The target is a thioredoxin-like fold domain-containing protein, possibly a single domain of a longer chain, and the binder is a three-helix minibinder of 67 residues.

Target sequence: MTKQNIKVLGSGCATCETLYNKVLAVAKEIEPTTEVEYSTDISKIVELGAMSSPVFAINDKIITAGRIPDDEEIKTAILENSKI

Starting binder: SSPEAAKRRRIRRILRRIVRKMMRRAGESAGEADADEIDRIVDEFFRMFIAQGKDEEDLERLLRLVD

Here is the predicted structure of the unmutated complex.
Amino acid sequence: MTKQNIKVLGSGCATCETLYNKVLAVAKEIEPTTEVEYSTDISKIVELGAMSSPVFAINDKIITAGRIPDDEEIKTAILENSKI
Amino acid sequence: SSPEAAKRRRIRRILRRIVRKMMRRAGESAGEADADEIDRIVDEFFRMFIAQGKDEEDLERLLRLVD
Repeated sequence: MTKQNIKVLGSGCATCETLYNKVLAVAKEIEPTTEVEYSTDISKIVELGAMSSPVFAINDKIITAGRIPDDEEIKTAILENSKI
Repeated sequence: SSPEAAKRRRIRRILRRIVRKMMRRAGESAGEADADEIDRIVDEFFRMFIAQGKDEEDLERLLRLVD
């Protein structure tokens, strides 16, 4: 199984929801059955070791923290982490 | 001194401990970490903690994650 685990973590503010919606849209463009986890639990942010929010992570690796990446940055991250 | 202020000080103290441990686990030199950087991270975590209505059980869970 090569299913990647895509997570968006944050405080539940508008910025965090914006990130989630962008990540979900880009992920589904690449693979329509993709799931994206959204959580506001600070314990999950601590578990990943992120020191800012919002957090975009794939396979428990932080891609960005404390900013919203653009669509191309998200696409690149998903494609690079879907095979390895 | 108000109970709310005492609670906030206690929460922030625990969060500082958590952040220092997180930095150590990430390979940062915890003893040389800039106090201003730690305080910025603590402030962000504090805002999230309060905004989510978390309680003492959540603090204890965070401590276990970094131990």

The site on the target combines a helix carrying I42, S43, I45 and V46, strand residues L9 and S39, and loops at G10–S11, T40–D41 and G49–S53. All structures here are computed, and effects on binding are judged from the modelled interfaces, not measured. Each variant is built on and compared with the current lead, initially the starting binder.

What does R47A, in the binder's second helix, do?

Result: It is predicted to be neutral, and the starting binder remains the current lead. Neither arginine nor alanine makes a lasting contact with the target, so there is apparently little to gain or lose.

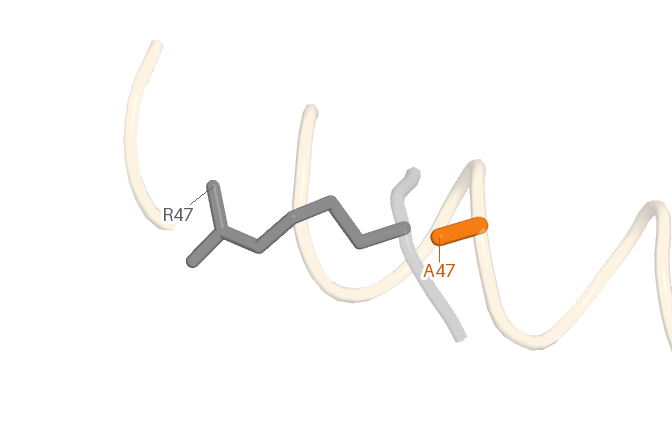
R47A, with no target residue near enough to draw; close-ups show old side chains in gray, new ones in orange and target residues in blue. The close-ups each come from a single predicted structure, whose polar contacts are dashed; some don't hold up in repeat predictions, and the text doesn't count them.

What about M22L in the first helix, with I41F in the second?

Result: The pair is expected to reduce affinity and is dropped. Binder M22 lay against target V46, G49 and M51, and binder I41 against M51, but the variant cannot be placed reliably. Branched leucine or bulky phenylalanine may fit poorly around the target's methionine.

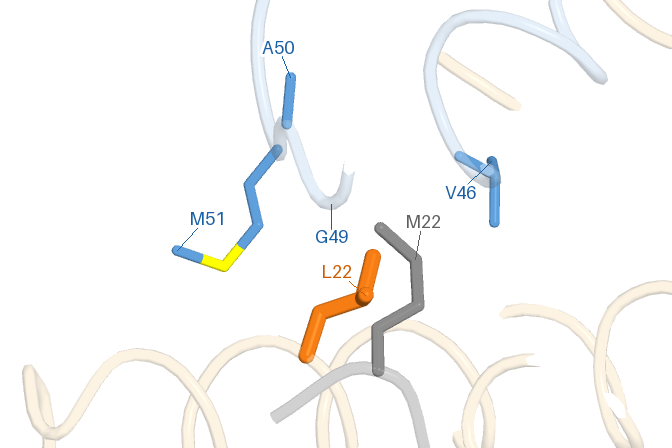
M22L beside target V46, G49, A50 and M51.

How do E28R, E44D, R47A and L65R fare together?

Result: They are predicted to be beneficial and give a new current lead. Binder position 44 loses its hydrogen bonds to target S53, and position 65 trades packing on target V46 and E47 for a light touch on E47. Binder R28 and A47 now graze target M51 and S11, respectively, while binder M48 gains target T40 and loses I42. These contacts do not explain the gain or single out one change.

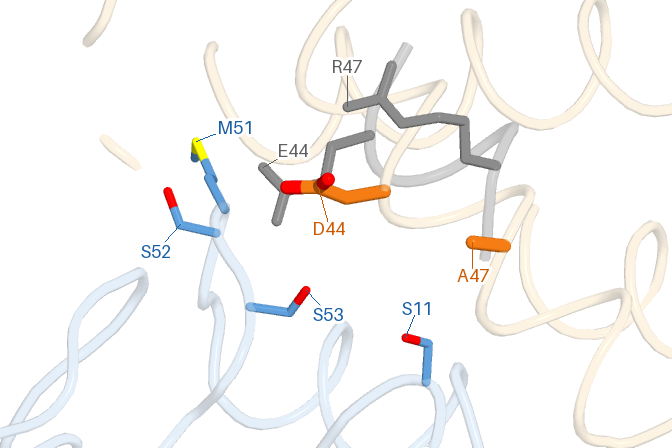
E44D and R47A near target S11, M51, S52 and S53.

What happens with M48R and L62Q, in the second and third helices?

Result: A large reduction in affinity is expected, and neither is kept. Binder M48 rested on target G10, S11, T40 and I45, and binder L62 on target S43 and V46. No dependable binding mode emerges, plausibly because charged or polar groups are costly to bury there.

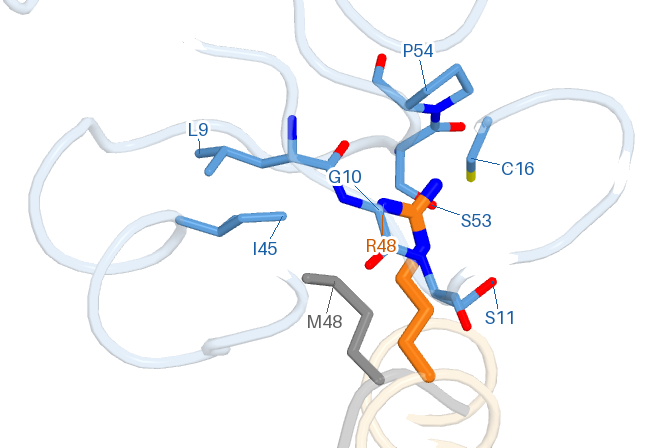
M48R, laid onto the earlier design's pose, with target L9, G10, S11, C16, I45, S53 and P54.

How does the binder respond to F45S, A47G, M48L and V66I?

Result: This set is predicted to be strongly deleterious and is discarded. Its placement is uncertain, so only the old contacts can guide us. Binder F45 covered target I42, I45 and V46, a hydrophobic patch serine could hardly fill. Leucine also reshapes the well-packed position 48, and glycine may loosen the helix, so the cause stays open.

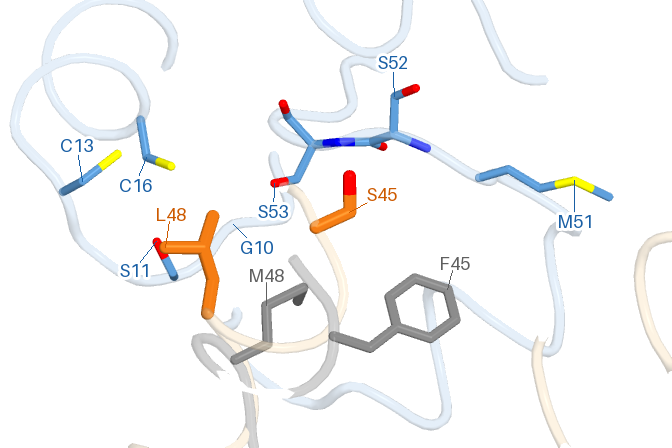
M48L and F45S, laid onto the earlier design's pose, with target G10, S11, C13, C16 and M51–S53.

What follows from S29P, in a loop, and I41T, in the second helix?

Result: Together they are expected to enhance affinity, and the variant becomes the current lead. Binder T41 keeps isoleucine's packing on target M51 and adds a hydrogen bond to its backbone, as suits a side chain with both methyl and hydroxyl groups. Binder D44 now bonds to the target's S53 backbone and binder A51 meets target S11, though binder I18 leaves target V46. Position 29 stays off the interface, but proline could still contribute by stiffening the loop.

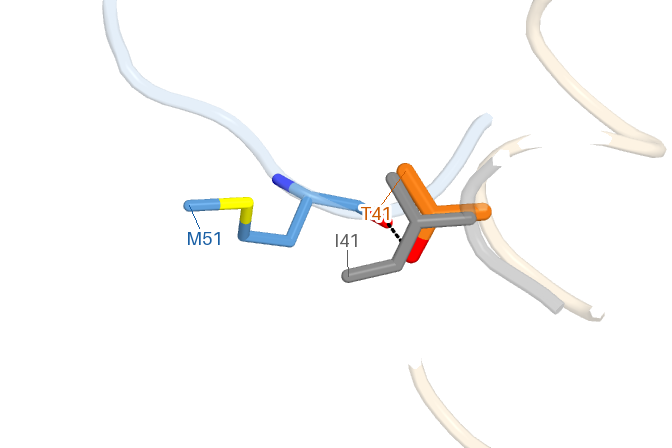
I41T beside target M51.

What if D44E restores the original glutamate?

Result: The change is predicted to be deleterious, so aspartate stays. Glutamate keeps the bond to the target's S53 backbone but packs against S52 instead of S53. Binder I18 regains target V46, while binder A51 loses target S11 and binder L62 loses target I42. The extra methylene may push the binder into a poorer seat.

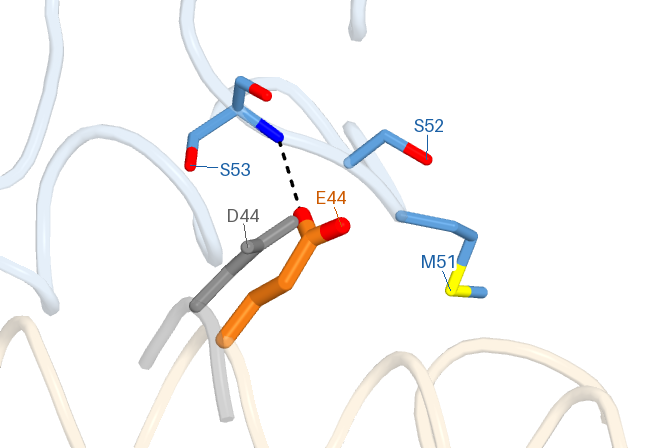
D44E with target M51, S52 and S53.

Where do M22Y, R25A, A47R and Q52K take the design?

Result: Affinity is expected to fall sharply, and the current lead stands. The modelling finds no trustworthy arrangement. Previously, binder R25 hydrogen-bonded to the target's V46 backbone, and binder Q52 to target D41 and the I42 backbone. Losing those bonds, or crowding tyrosine into M22's place, could be responsible.

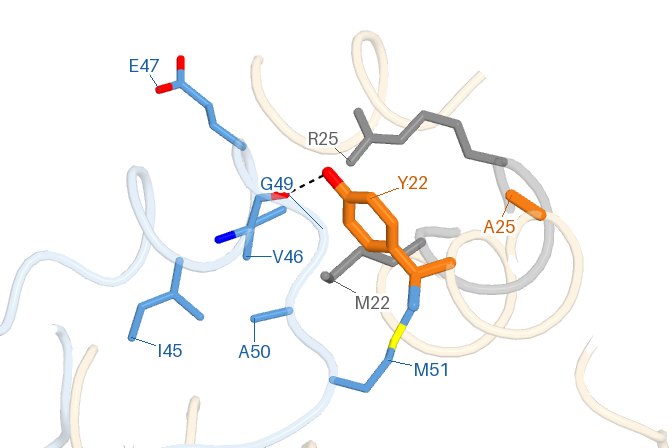
M22Y and R25A near target I45–E47 and G49–M51.

What is the effect of K54N, in the loop after the second helix?

Result: K54N is predicted to be beneficial and is carried forward. The lysine formed a salt bridge with target D41, whereas asparagine has no persistent partner. The contacts do not explain the gain, although exposed salt bridges often contribute little because water competes for both charges.

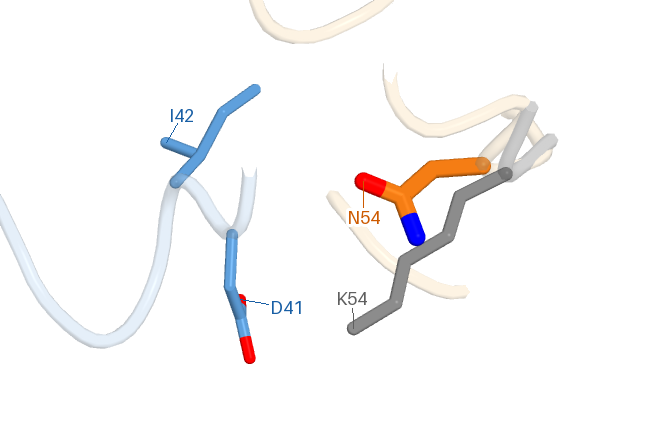
K54N near target D41 and I42.

And L59A, in the third helix?

Result: This change is expected to reduce affinity greatly and is not retained. Leucine packed against target I42, which alanine does not reach. Binder D44 gains a hydrogen bond to target S53, but binder R25 loses its bond to target V46, and binder M48 and A51 lose target T40 and S11, respectively. The leucine seems to brace the wider interface.

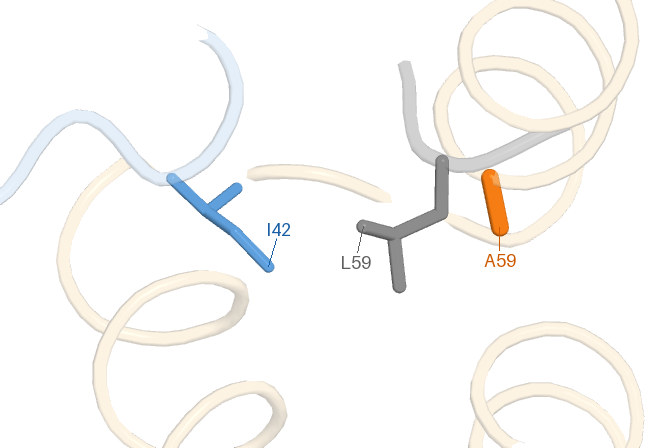
L59A beside target I42.

What do V19T, R28E, D44E and A51V do in combination?

Result: The prediction is strongly deleterious, and the set is dropped. Binder positions 19 and 28 lose their light contact with target M51, and E44 keeps the backbone bond to target S53 without the packing. Binder A51 sat against target S11 and T40, but the larger valine only skims S11. D44E was unfavorable alone earlier, though any of the others may add to the loss.

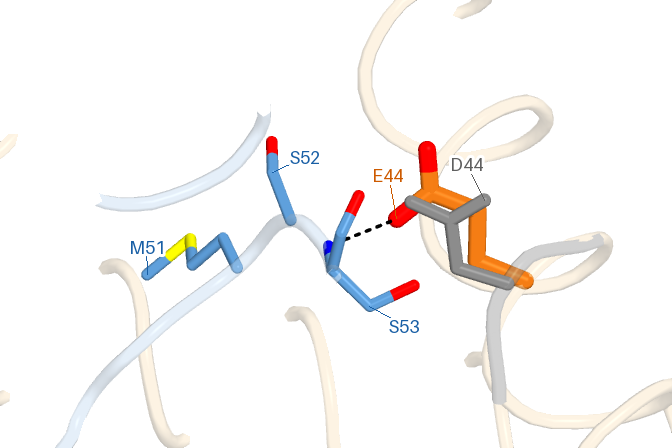
D44E near target M51, S52 and S53.

How about T41S, D44N, A47L and Q52F, all in the second helix?

Result: Much lower affinity is expected, so none is adopted. Binder S41 only brushes target M51, without the backbone bond. Binder N44 still bonds to target S53, but no longer to its backbone. Binder F52 packs on target T40 and D41 but cannot supply glutamine's hydrogen bonds. This erosion of polar contacts probably matters collectively.

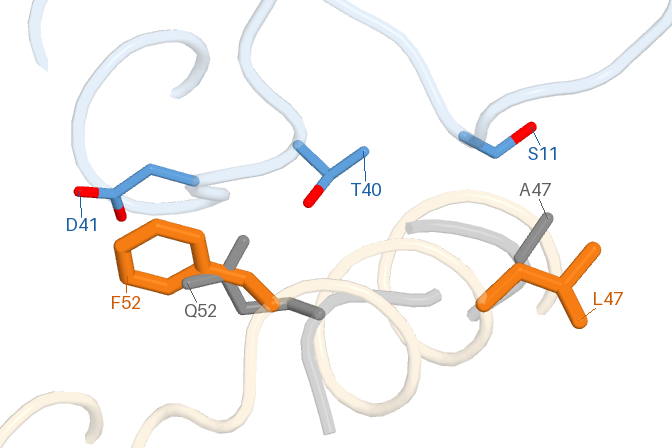
Q52F and A47L with target S11, T40 and D41.

What does V19A do in the first helix?

Result: It is predicted to be deleterious, and valine is retained. Both side chains make only marginal contact with target M51, so the interface offers no explanation. Valine may instead support the binder's own packing.

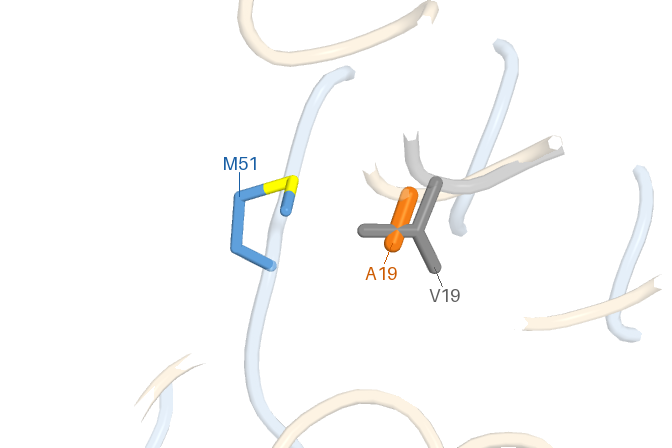
V19A near target M51.

What comes of D44Y, Q52R, L59V and R65P?

Result: These changes are expected to reduce affinity severely and are set aside. No reliable complex is obtained. They replace the binder's hydrogen-bonding partners for target S53, T40 and D41, shorten its contact with target I42, and put proline into a helix. Any of these could be enough.

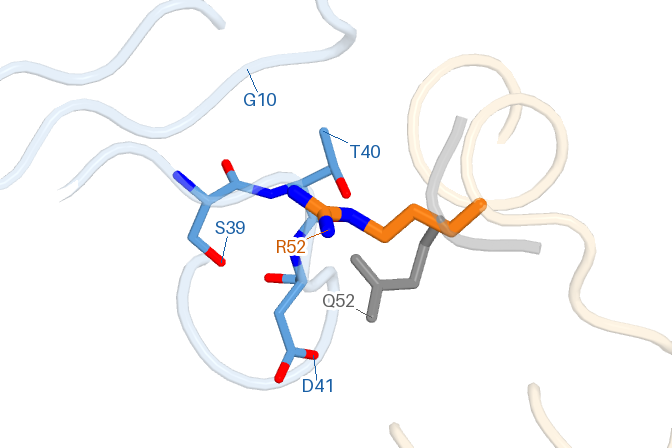
Q52R, laid onto the earlier design's pose, with target G10, S39, T40 and D41.

How does M23Q paired with Q52K compare?

Result: The pair is predicted to be deleterious, leaving the current lead in place. Binder Q23 still lies against target M51, though it is a more polar partner than methionine. Binder K52 stays on target T40 and D41, but loses both hydrogen bonds and forms no salt bridge in exchange. Either change could account for the decline.

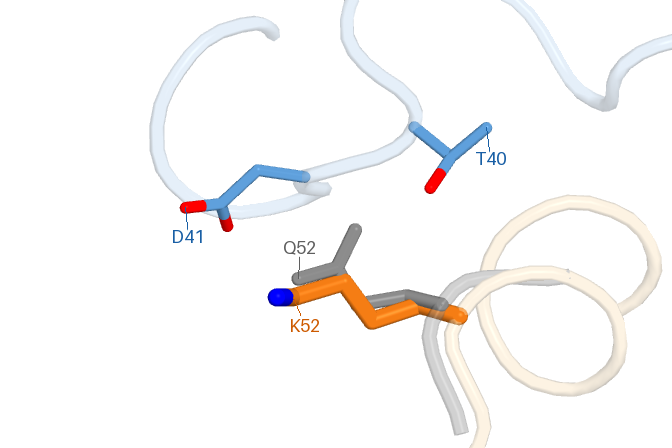
Q52K beside target T40 and D41.

What happens when T41Q accompanies M48Y?

Result: A steep drop in affinity is expected, and both are rejected. The variant has no well-defined position on the target. Binder M48 fitted among target G10, S11, T40, I42 and I45, where a rigid ring may be hard to accommodate. Glutamine may also be too long to reproduce threonine's bond to the target's M51 backbone.

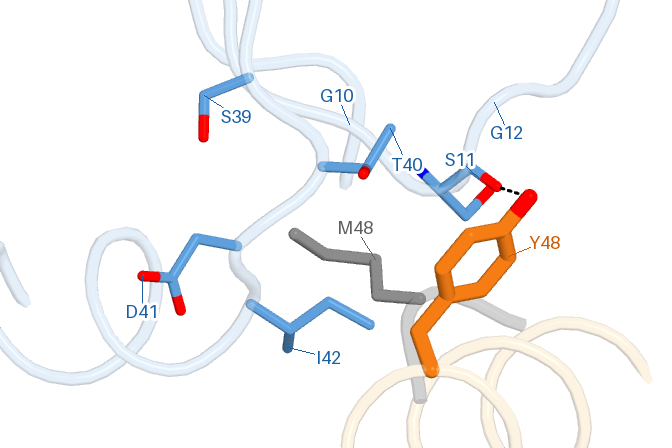
M48Y with target G10–G12 and S39–I42.

What about R28K, in the loop after the first helix?

Result: R28K is predicted to be strongly deleterious, so arginine stays. The charge is conserved, and only a faint contact with target M51 disappears. That is too little to explain so large an effect.

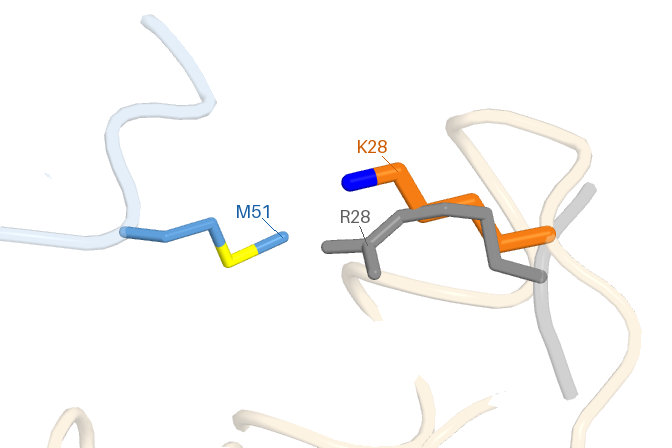
R28K near target M51.

How does F49V, in the second helix, affect the design?

Result: It is expected to enhance affinity and joins the current lead. Phenylalanine had no consistent contact with the target, while valine lightly touches target I42. Such a small contact hardly explains the gain; removing the ring may let the neighboring side chains settle better.

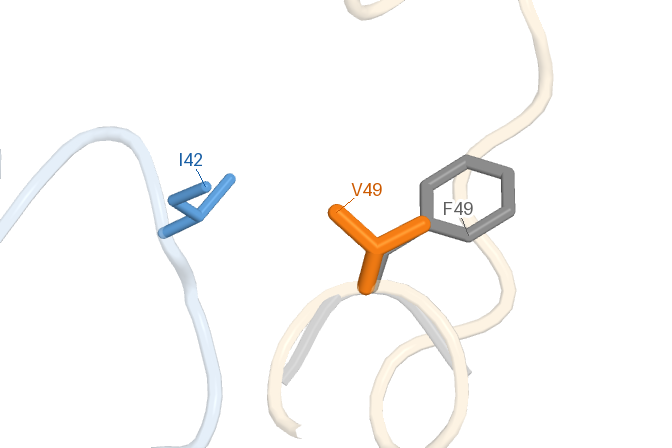
F49V near target I42.

What does V19A do with V49 now in place?

Result: Again it is predicted to be deleterious and is not kept. As before, either residue just grazes target M51, so the repeated loss may reflect a role for valine within the binder.

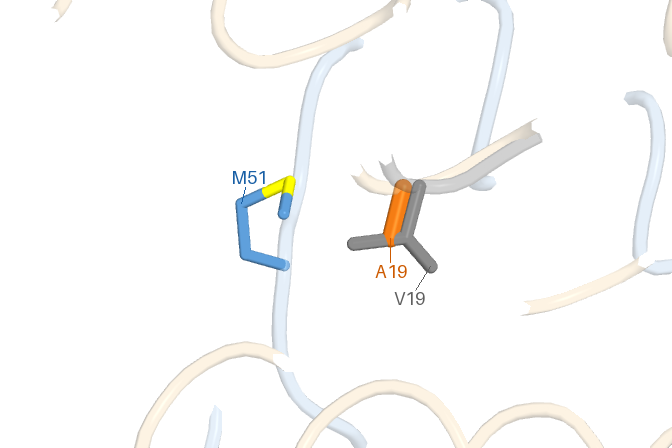
V19A with target M51.

The best design overall carries E28R, S29P, I41T, E44D, R47A, F49V, K54N and L65R. Its interface is modelled with confidence, and it is expected to bind far better than the starting binder.

Final binder: SSPEAAKRRRIRRILRRIVRKMMRRAGRPAGEADADEIDRTVDDFFAMVIAQGNDEEDLERLLRRVD

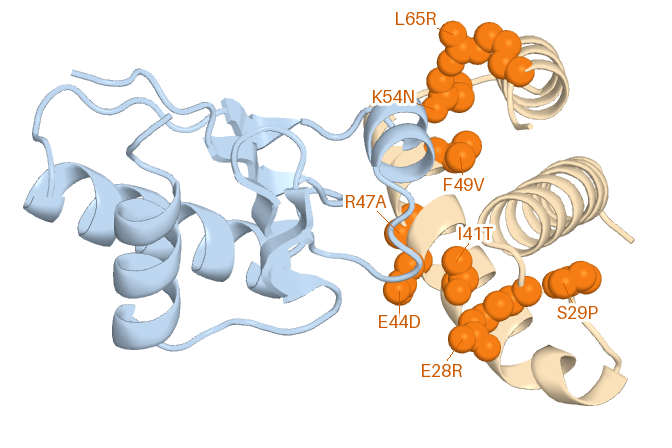
The whole final complex, with the target in pale blue, the binder in pale orange and side chains that differ from the start as orange spheres.

The predictions favor a hydrophobic center over the target's helix: binder F45 on target I42 and I45, with binder I18, M22 and L62 around target V46. Binder M22 and M23 meet target M51, and the flexible binder M48 reaches target L9, G10, S11, T40 and I45, with small A51 alongside.

Around this center, they favor polar side chains of suitable reach. Binder R25, T41 and D44 bond to the target's backbone at V46, M51 and S53, respectively, and binder Q52 bonds to target T40. Single changes support aspartate over glutamate at binder position 44, leucine over alanine at 59, valine over alanine at 19, arginine over lysine at 28, valine over phenylalanine at 49 and asparagine over lysine at 54.

The predictions argue against trimming L59 or V19, and against relying on a salt bridge to target D41. Variants replacing binder M22, F45, M48 or Q52 all fare worse too, though always with other changes present, so those preferences are less certain.